# Supplementary Note: Sequential Substitutions in a Minibinder against an Archaeal [Fe-S]-Binding Protein

The target was an [Fe-S]-binding protein from Archaea.

Target sequence: MAKRLAILDANRCVGCQLCMLACSERLGFAGLNKSAIRVVSTGGVERGFTIIVCRACSDPPCARACPEDALRIREGGGVILIPDRCNGCGHCVEACDLGAIRLDEETQKPIVCVYCGYCADFCPHGVIALQEVGR

Starting design, a 90-residue minibinder: QETERKFMRDLMKEIKELHIFYFENKGKISSEELESKMMERAKKLKKKYKDNEKKFKSFLRKLLEEFEEESINSYHSYHILSLLYYLLNQ

Structure prediction before any mutation:
Amino acid sequence: MAKRLAILDANRCVGCQLCMLACSERLGFAGLNKSAIRVVSTGGVERGFTIIVCRACSDPPCARACPEDALRIREGGGVILIPDRCNGCGHCVEACDLGAIRLDEETQKPIVCVYCGYCADFCPHGVIALQEVGR
Amino acid sequence: QETERKFMRDLMKEIKELHIFYFENKGKISSEELESKMMERAKKLKKKYKDNEKKFKSFLRKLLEEFEEESINSYHSYHILSLLYYLLNQ
Repeated sequence: MAKRLAILDANRCVGCQLCMLACSERLGFAGLNKSAIRVVSTGGVERGFTIIVCRACSDPPCARACPEDALRIREGGGVILIPDRCNGCGHCVEACDLGAIRLDEETQKPIVCVYCGYCADFCPHGVIALQEVGR
Repeated sequence: QETERKFMRDLMKEIKELHIFYFENKGKISSEELESKMMERAKKLKKKYKDNEKKFKSFLRKLLEEFEEESINSYHSYHILSLLYYLLNQ
């Protein structure tokens, strides 16, 4: 069945950035800026980190915002990028309420989670996991 | 290309294991003993990656640059990476 990233316990995140490196590595590499998952400091010593990743929406606003139908709705939730259709307009970036989509600086196409769970394999503290889309 | 990806993947696994070790022992042994054990593990990694030291340094530098503007005591990962980087510059 369809799976997506779940944030199990954000308080265990230590900001090591291994999840972002793993996601970028599956795309060839390019440091941290090709990652579909992001870890952001929330400021101050007591706030820790925020993890931004696609939640596989059942009615994804990013797909609705795409004028070229380049984001196909995935059965079970989320979207799949069809790169040849994308014109680089960035409407999907603005449409995602979570901020989980950014444009790749080189291609001008969205960096979209592919629901592989590779990032979770590198989390040392079980902060994230690939889980079936719940009911 | 493939060897570069394998190298990065192997380093990511090593850094993951180092984080697990640090947090499994933090608060269970003294800070001095933990630091000593972390140093011991870091030296083993330096030896293991001796022939790729330049790539290892570059990898760590990239990660540390992301932390340097936001270094706070609560960032234990920064400490772990700094220890590794320090040893590579010895």

All structures and binding outcomes were computed by a model, not measured, so whether any of these designs really binds is unknown.

## 1. Arg5Thr, Lys13Met and Lys16Ala

All three substitutions fell on binder helix 1. In the starting design, the first current lead, Arg5 formed a salt bridge with target Glu25 and hydrogen-bonded to its backbone. Lys13 made only marginal contact with target Phe122. Lys16 hydrogen-bonded to the backbone of target Asp121 and packed against Phe122 and Pro124.

Computationally, the binder carrying all three substitutions was predicted to bind unfavorably compared with the current lead, which was retained. The model gave no reliable placement for the new side chains. The loss of two positive charges that had made polar contacts is a plausible cause, but the three effects cannot be separated.

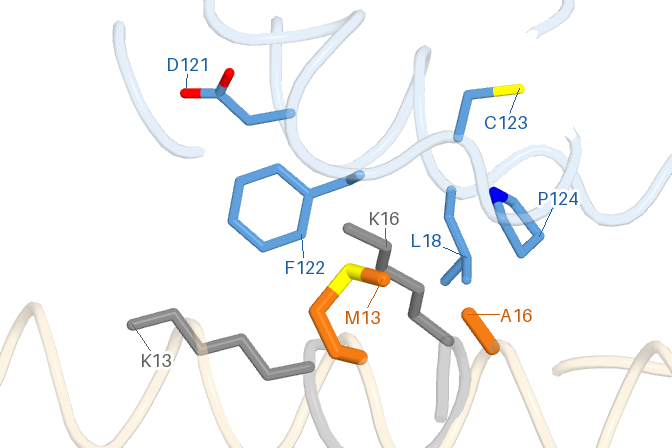
Close-up of Lys16Ala and Lys13Met with target Leu18, Asp121, Phe122, Cys123 and Pro124; old side chains are gray, new ones orange and target residues blue. Here and below, any dashes link polar atoms that lie close in one sampled model; the text counts only contacts that most of the models share.

## 2. Arg5Tyr

This variant changed Arg5 alone, replacing the side chain that paired with target Glu25 near the start of helix 1.

In silico, the Arg5Tyr variant's predicted affinity declined relative to the current lead, and the starting design was kept. The contacts of Tyr5 could not be modelled with confidence. Tyrosine is neutral, so it could not have replaced the salt bridge with Glu25, which probably contributed to the decline.

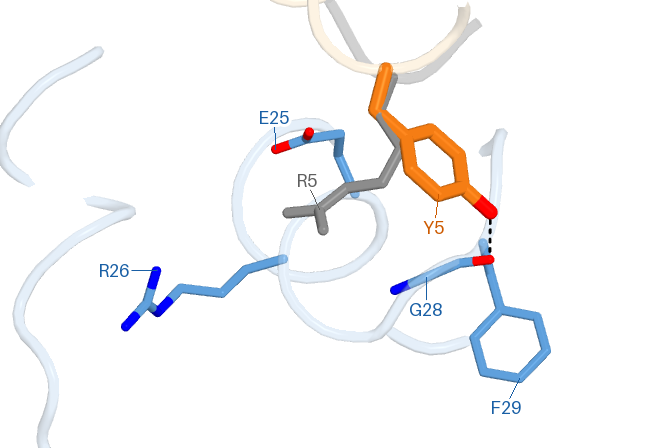
Close-up of Arg5Tyr with target Glu25, Arg26, Gly28 and Phe29.

## 3. Phe67Leu and Tyr75Arg

Phe67, on helix 3, packed against target Gly15 and Gln17. Tyr75, on helix 4, had no steady contact with the target.

The logged outcome for Phe67Leu with Tyr75Arg was a binder likely on par with the current lead, so neither substitution was carried forward. Leu67 kept its packing on Gln17 but lost Gly15, while Arg75 packed against target Val45. Met8 also gained contact with target Ala30. The smaller side chain at 67 may have cost some contact that was regained elsewhere.

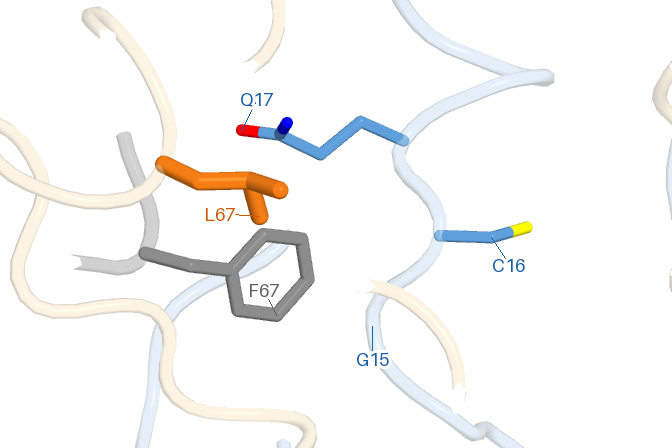
Close-up of Phe67Leu with target Gly15, Cys16 and Gln17.

## 4. Arg5Gln, Lys62Tyr and Leu63Lys

Arg5 still held its salt bridge and hydrogen bond at target Glu25. On helix 3, Lys62 lay at the margin of target Gly31, while Leu63 packed against Leu21 and hydrogen-bonded to Gln17 through its own backbone.

For this triple variant, the model expected binding to hold, and the starting design remained the current lead. Gln5 retained only slight contact with Glu25. Tyr62 packed on Gly31 and hydrogen-bonded to the backbone of Leu32; Lys63 hydrogen-bonded to Gln17 and to the backbone of Cys16. Ser74 also came to pack on Gly15. New polar contacts from helix 3 may have offset the lost charge pairing at position 5.

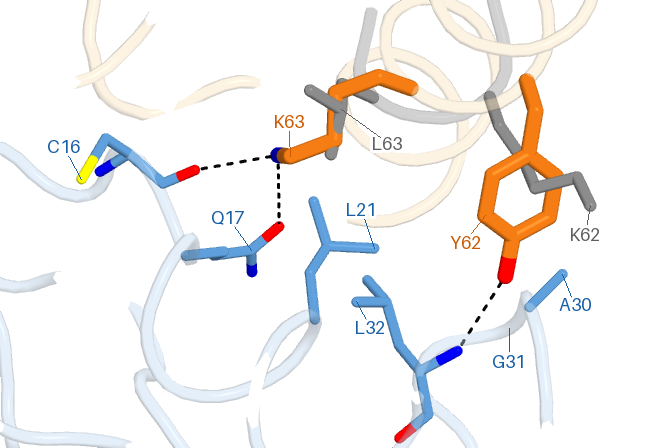
Close-up of Leu63Lys and Lys62Tyr with target Cys16, Gln17, Leu21, Ala30, Gly31 and Leu32.

## 5. Glu35Ile and Tyr75Pro

Neither Glu35, on helix 2, nor Tyr75, on helix 4, steadily touched the target in the current lead.

Regarding the target, the Glu35Ile and Tyr75Pro variant was predicted to be a worse binder than the current lead, and both substitutions were dropped. No dependable contacts could be assigned to it. Proline fits poorly within a helix, so Tyr75Pro may have disturbed helix 4, although Glu35Ile was not tested separately.

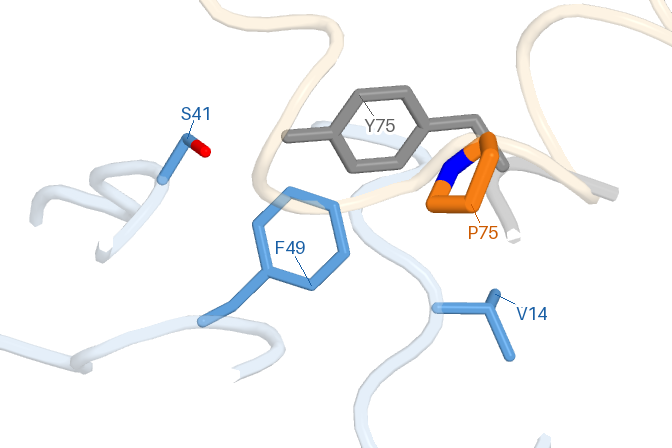
Close-up of Tyr75Pro, with the variant laid onto the earlier design's pose and target Val14, Ser41 and Phe49 drawn.

## 6. Glu66Asp, Phe67Tyr and Ser71Gly

Glu66 packed against target Gln17 and Leu32 from helix 3, and neighboring Phe67 packed against Gly15 and Gln17. Ser71, in the loop after helix 3, made no steady contact.

Computationally, the binder carrying these three substitutions was predicted to bind favorably compared with the current lead, and it became the new one. Asp66 packed on Gly31 and Leu32 and hydrogen-bonded to the backbones of Leu32 and Asn33. Tyr67 hydrogen-bonded to the backbone of Cys16 while packing on Gln17 and Leu32. Gly71 still touched nothing.

Elsewhere, Arg5 gained a hydrogen bond to the backbone of Arg26, and both Arg5 and Met8 packed on Gly28. Contacts from Ile15 to Leu18, Lys16 to Pro124 and His19 to Cys16 were lost. The added polar contacts with target loops probably helped, but no single substitution can be credited.

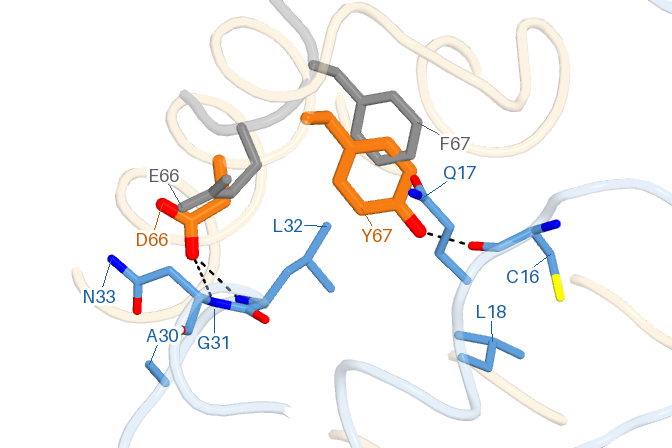
Close-up of Phe67Tyr and Glu66Asp, with the old binder laid onto the new pose and target Cys16, Gln17, Leu18, Ala30, Gly31, Leu32 and Asn33 drawn.

## 7. Arg5Trp and His76Tyr

In the new lead, Arg5 paired with target Glu25, hydrogen-bonded to the backbone of Arg26 and packed on Gly28. His76, on helix 4, hydrogen-bonded to target Glu46.

In silico, the Arg5Trp and His76Tyr variant's predicted affinity declined relative to the current lead, which stood unchanged. The model did not settle on a trustworthy arrangement for either new side chain. Trp5 has no charge with which to pair with Glu25, a likely cost, but the share due to His76Tyr is unknown.

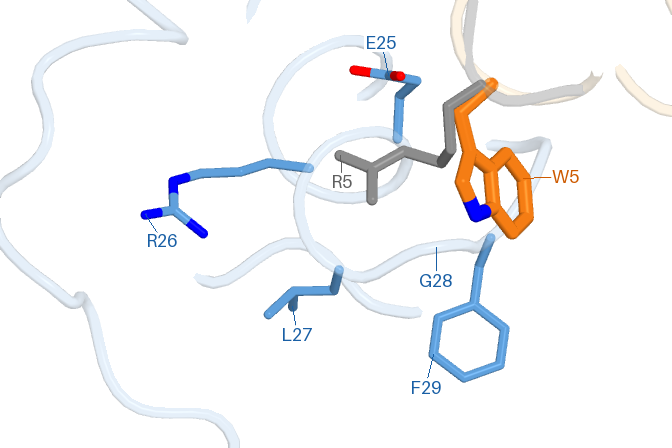
Close-up of Arg5Trp with target Glu25, Arg26, Leu27, Gly28 and Phe29.

## 8. Ile72Thr

Ile72 sat in the loop between helices 3 and 4, without steady contact with the target.

The logged outcome for Ile72Thr was a binder likely tighter than the current lead, and the substitution was carried forward. Thr72 hydrogen-bonded to target Gln17 and packed against Gln17 and Phe49. Threonine's hydroxyl group offers polar contact that isoleucine cannot, which probably explains the gain.

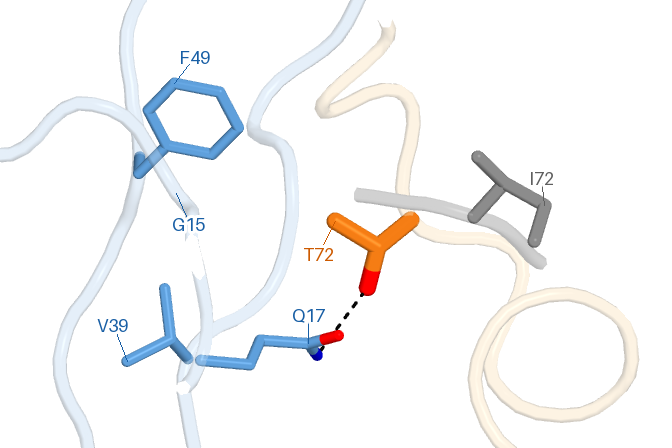
Close-up of Ile72Thr with target Gly15, Gln17, Val39 and Phe49.

## 9. Met8Leu

Met8, on helix 1, packed against target Glu25 and Ala30.

For Met8Leu, the model expected binding to fall, so methionine was kept. Leu8 packed on the same two residues. Ile15 regained contact with Leu18, whereas Lys62 lost Ala30 and Asp66 lost Gly31. The losses on helix 3 may have mattered, but the contacts at position 8 itself do not explain the result.

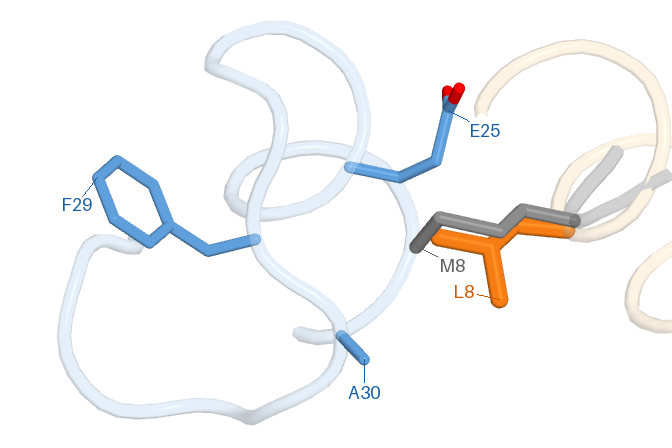
Close-up of Met8Leu with target Glu25, Phe29 and Ala30.

## 10. Arg9Lys

Arg9, next along helix 1, packed against target Glu25.

Regarding the target, the Arg9Lys variant was predicted to be a worse binder than the current lead, and arginine stayed. Lys9 packed against target Tyr118 instead of Glu25. Because lysine preserves the positive charge, the lost contact with the acidic residue is a likelier cause than charge alone.

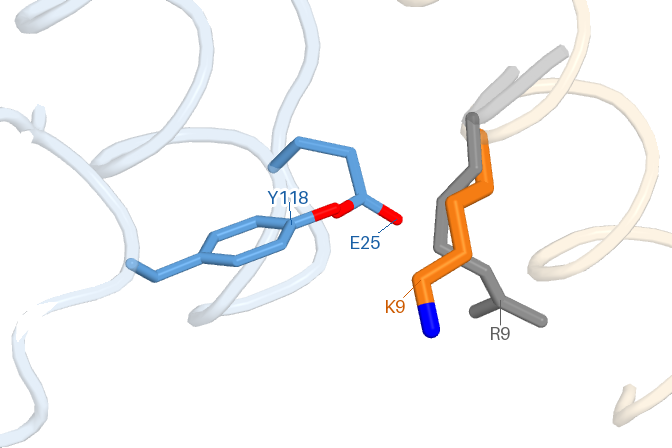
Close-up of Arg9Lys with target Glu25 and Tyr118.

## 11. Lys16Leu

Lys16 packed against target Leu18, Phe122 and Pro124 and hydrogen-bonded to the backbone of Asp121.

Computationally, the binder carrying Lys16Leu was predicted to bind unfavorably compared with the current lead, and the substitution was rejected. Leu16 maintained all three packing contacts but lost the hydrogen bond. Its side chain has no polar group to replace that interaction, the probable reason for the decline.

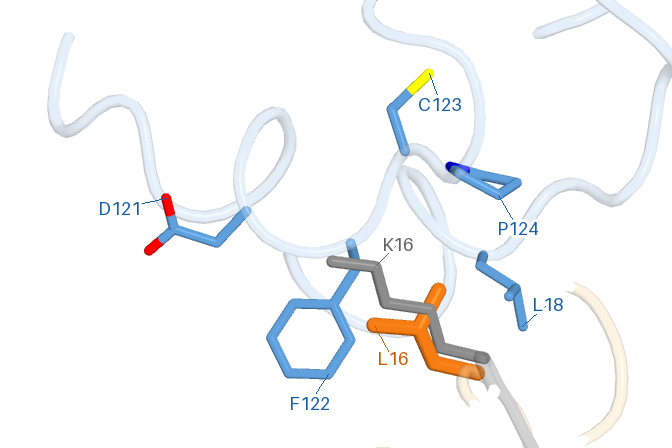
Close-up of Lys16Leu with target Leu18, Asp121, Phe122, Cys123 and Pro124.

## 12. Met8Arg and Glu70Tyr

Met8 packed against target Glu25 and Ala30. Glu70, near the end of helix 3, packed on Met20 and Leu32 and formed a salt bridge with Arg102.

In silico, the Met8Arg and Glu70Tyr variant's predicted affinity improved over the current lead, and both substitutions were carried forward. Arg8 packed on Glu25, while Tyr70 packed on Asn33 and hydrogen-bonded to Glu105. Asn73 also gained contact with Val45. Arginine's positive charge suits the surroundings of Glu25, but the two contributions were not isolated.

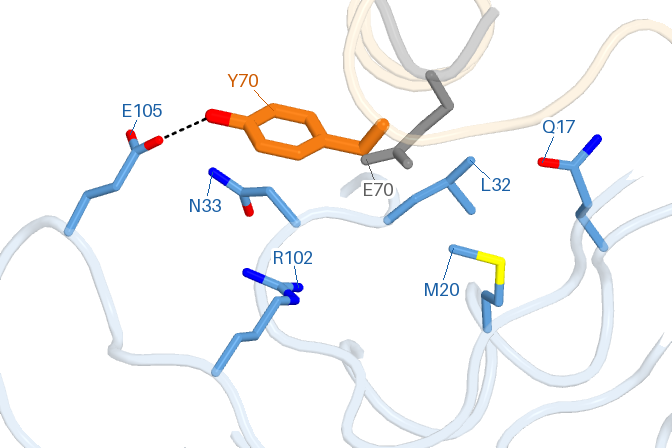
Close-up of Glu70Tyr with target Gln17, Met20, Leu32, Asn33, Arg102 and Glu105.

## 13. Met12Arg, Ile15Ser and Tyr67Ile

Met12 packed against target Leu21, Ala22, Glu25, Tyr118 and Phe122 from helix 1. Ile15 made slight contact with Leu18. Tyr67 packed on Gln17 and hydrogen-bonded to the backbone of Cys16.

The logged outcome for this triple variant was a binder likely much looser than the current lead, and none of the substitutions was retained. Its modelled contacts were too uncertain to interpret. Placing a charge at position 12, amid largely nonpolar residues, may have been costly, but the combined test leaves each contribution unresolved.

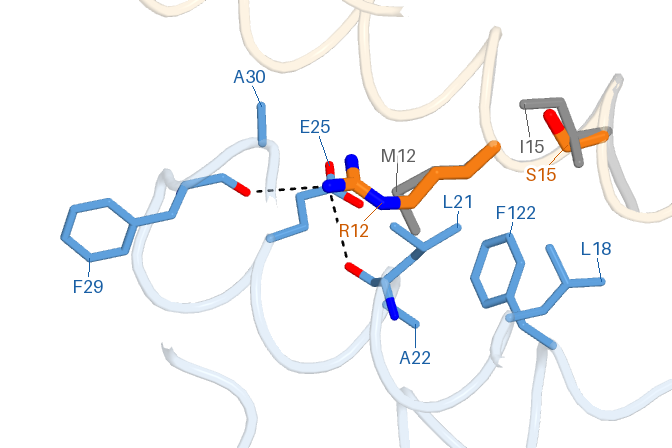
Close-up of Met12Arg and Ile15Ser with target Leu18, Leu21, Ala22, Glu25, Phe29, Ala30 and Phe122.

## 14. Arg9Lys and Lys16Glu

In this lead, Arg9 made slight contact with target Glu25 and Tyr118. Lys16 packed on Leu18, Phe122 and Pro124 and hydrogen-bonded to the backbone of Asp121.

For Arg9Lys with Lys16Glu, the model expected binding to fall sharply, and the lead was left unaltered. Lys9 lightly touched Tyr118 and Phe122. Glu16 kept Leu18 and Phe122 but lost Pro124 and the hydrogen bond, and a backbone hydrogen bond between Tyr75 and Val45 also disappeared. A negative charge near Asp121 was probably unfavorable, although Arg9Lys may have contributed.

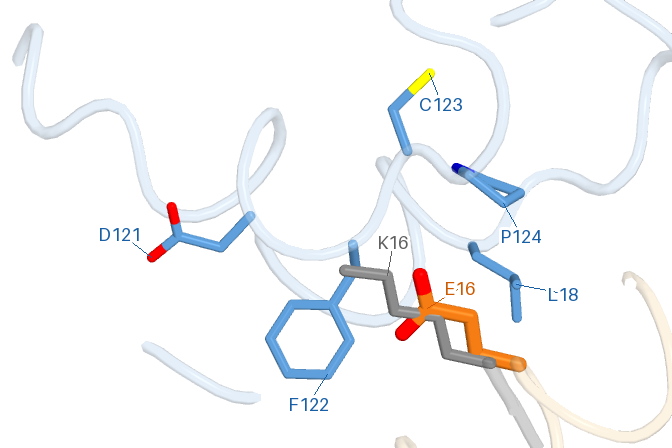
Close-up of Lys16Glu with target Leu18, Asp121, Phe122, Cys123 and Pro124.

## 15. Ile20Ala and Phe59Ile

Ile20, on helix 1, packed against target Pro124. Phe59, on helix 3, packed against Leu21.

Regarding the target, the Ile20Ala and Phe59Ile variant was predicted to be a far worse binder than the current lead, and both original residues were kept. Ala20 only grazed Pro124, and Ile59 lost steady contact altogether. Both substitutions reduced side-chain size, so lost nonpolar packing is the likely cause, with the balance between them unknown.

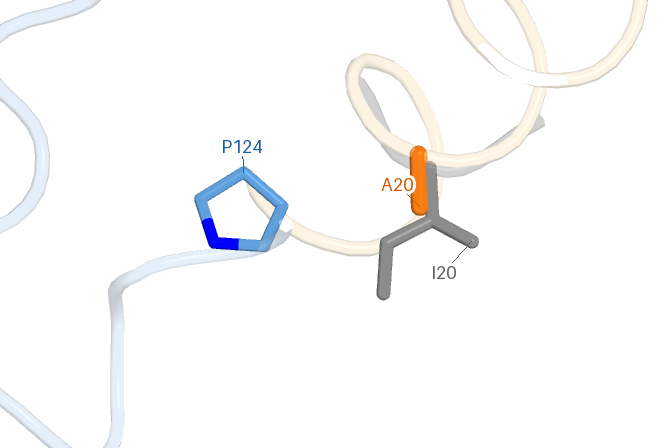
Close-up of Ile20Ala with target Pro124.

## 16. Arg5Gln and Asp66Leu

Arg5 now made only slight contact with target Glu25 and Arg26. Asp66 packed on Gly31 and Leu32 and hydrogen-bonded to the backbones of Leu32 and Asn33.

Computationally, the binder carrying Arg5Gln and Asp66Leu was predicted to bind unfavorably compared with the current lead, so neither substitution was adopted. Gln5 still brushed Glu25. Leu66 packed on Leu21, Phe29, Gly31 and Leu32 but lost both hydrogen bonds.

Arg8, Phe59 and Leu63 gained packing on Phe29, while contacts from Met12 to Glu25, Lys16 to Leu18 and Phe59 to Leu21 were lost. The added nonpolar packing apparently did not compensate for the lost polar contacts, though the two substitutions were not separated.

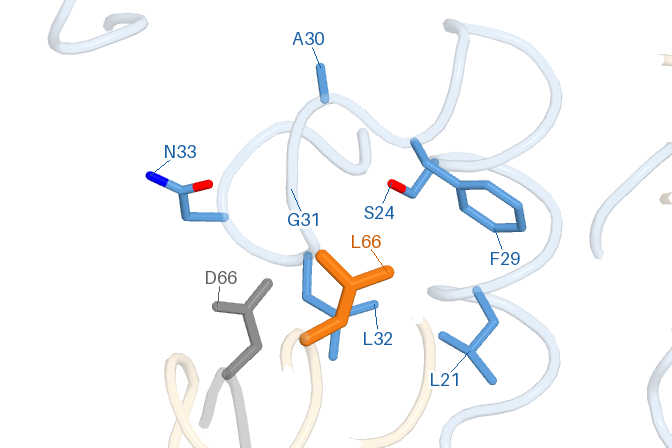
Close-up of Asp66Leu with target Leu21, Ser24, Phe29, Ala30, Gly31, Leu32 and Asn33.

## 17. Lys37Ile

Lys37 lay on helix 2, without steady contact with the target.

In silico, the Lys37Ile variant's predicted affinity improved over the current lead, and the substitution was accepted. Ile37 did not touch the target either. Elsewhere, Lys16 hydrogen-bonded to the backbone of Phe122, and His19 packed on and hydrogen-bonded to His125. Contacts from Lys13 to Phe122, Asn73 to Val45 and His76 to Glu46 were lost. Any benefit was presumably indirect; the contacts do not show how it arose.

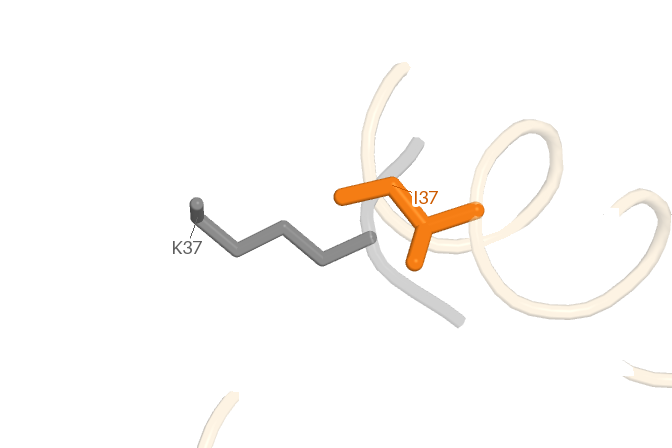
Close-up of Lys37Ile, with no target residue close enough to be drawn.

## Final design

The Lys37Ile variant was the overall best and was predicted to bind far better than the starting design. It combined Met8Arg, Lys37Ile, Glu66Asp, Phe67Tyr, Glu70Tyr, Ser71Gly and Ile72Thr.

Final design sequence: QETERKFRRDLMKEIKELHIFYFENKGKISSEELESIMMERAKKLKKKYKDNEKKFKSFLRKLLEDYEEYGTNSYHSYHILSLLYYLLNQ

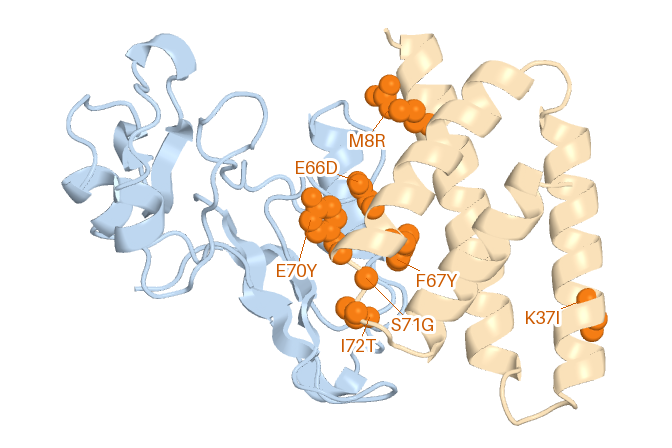
The whole final complex, with the target pale blue, the binder pale orange and side chains that differ from the start shown as orange spheres.

## What this target wants from a binder

The predictions favor a helix 1 that combines nonpolar packing with positive charge. Met12, Ile20 and Phe23 supply the packing, against the Leu21–Phe122 region, Pro124, and Val14 with His125, respectively. Charge at position 12 and small side chains at 20 or 59 are best avoided, although those warnings come from combined substitutions.

Near target Glu25, arginine is favored at position 9, where lysine alone was predicted to be worse. Arg8 belonged to an improved pair, while leucine there did worse than methionine. At position 5, tyrosine alone was unfavorable; glutamine appeared only in combinations, one neutral and one worse. Lys16 should retain both its packing and its polar reach: leucine alone lost ground, as did combinations containing alanine or glutamate.

Helix 3 and the following loop should offer polar groups to the target's loops. Asp66 and Tyr67 do so at Leu32, Asn33 and Cys16, but they arrived together. Leucine at 66 accompanied a decline, whereas leucine at 67 accompanied no clear change. Tyr70 adds contact near Asn33 and Gln17, again without isolated proof of benefit. Thr72 has the clearest support: introduced alone, it improved the prediction, and in the final design it meets Gly15, Gln17, Val39, Val40 and Phe49.

Proline at position 75 is a risk, since Tyr75 ultimately forms a backbone hydrogen bond with Val45. Finally, Ile37 shows that a residue away from the interface can still alter the prediction, for reasons the contacts leave open.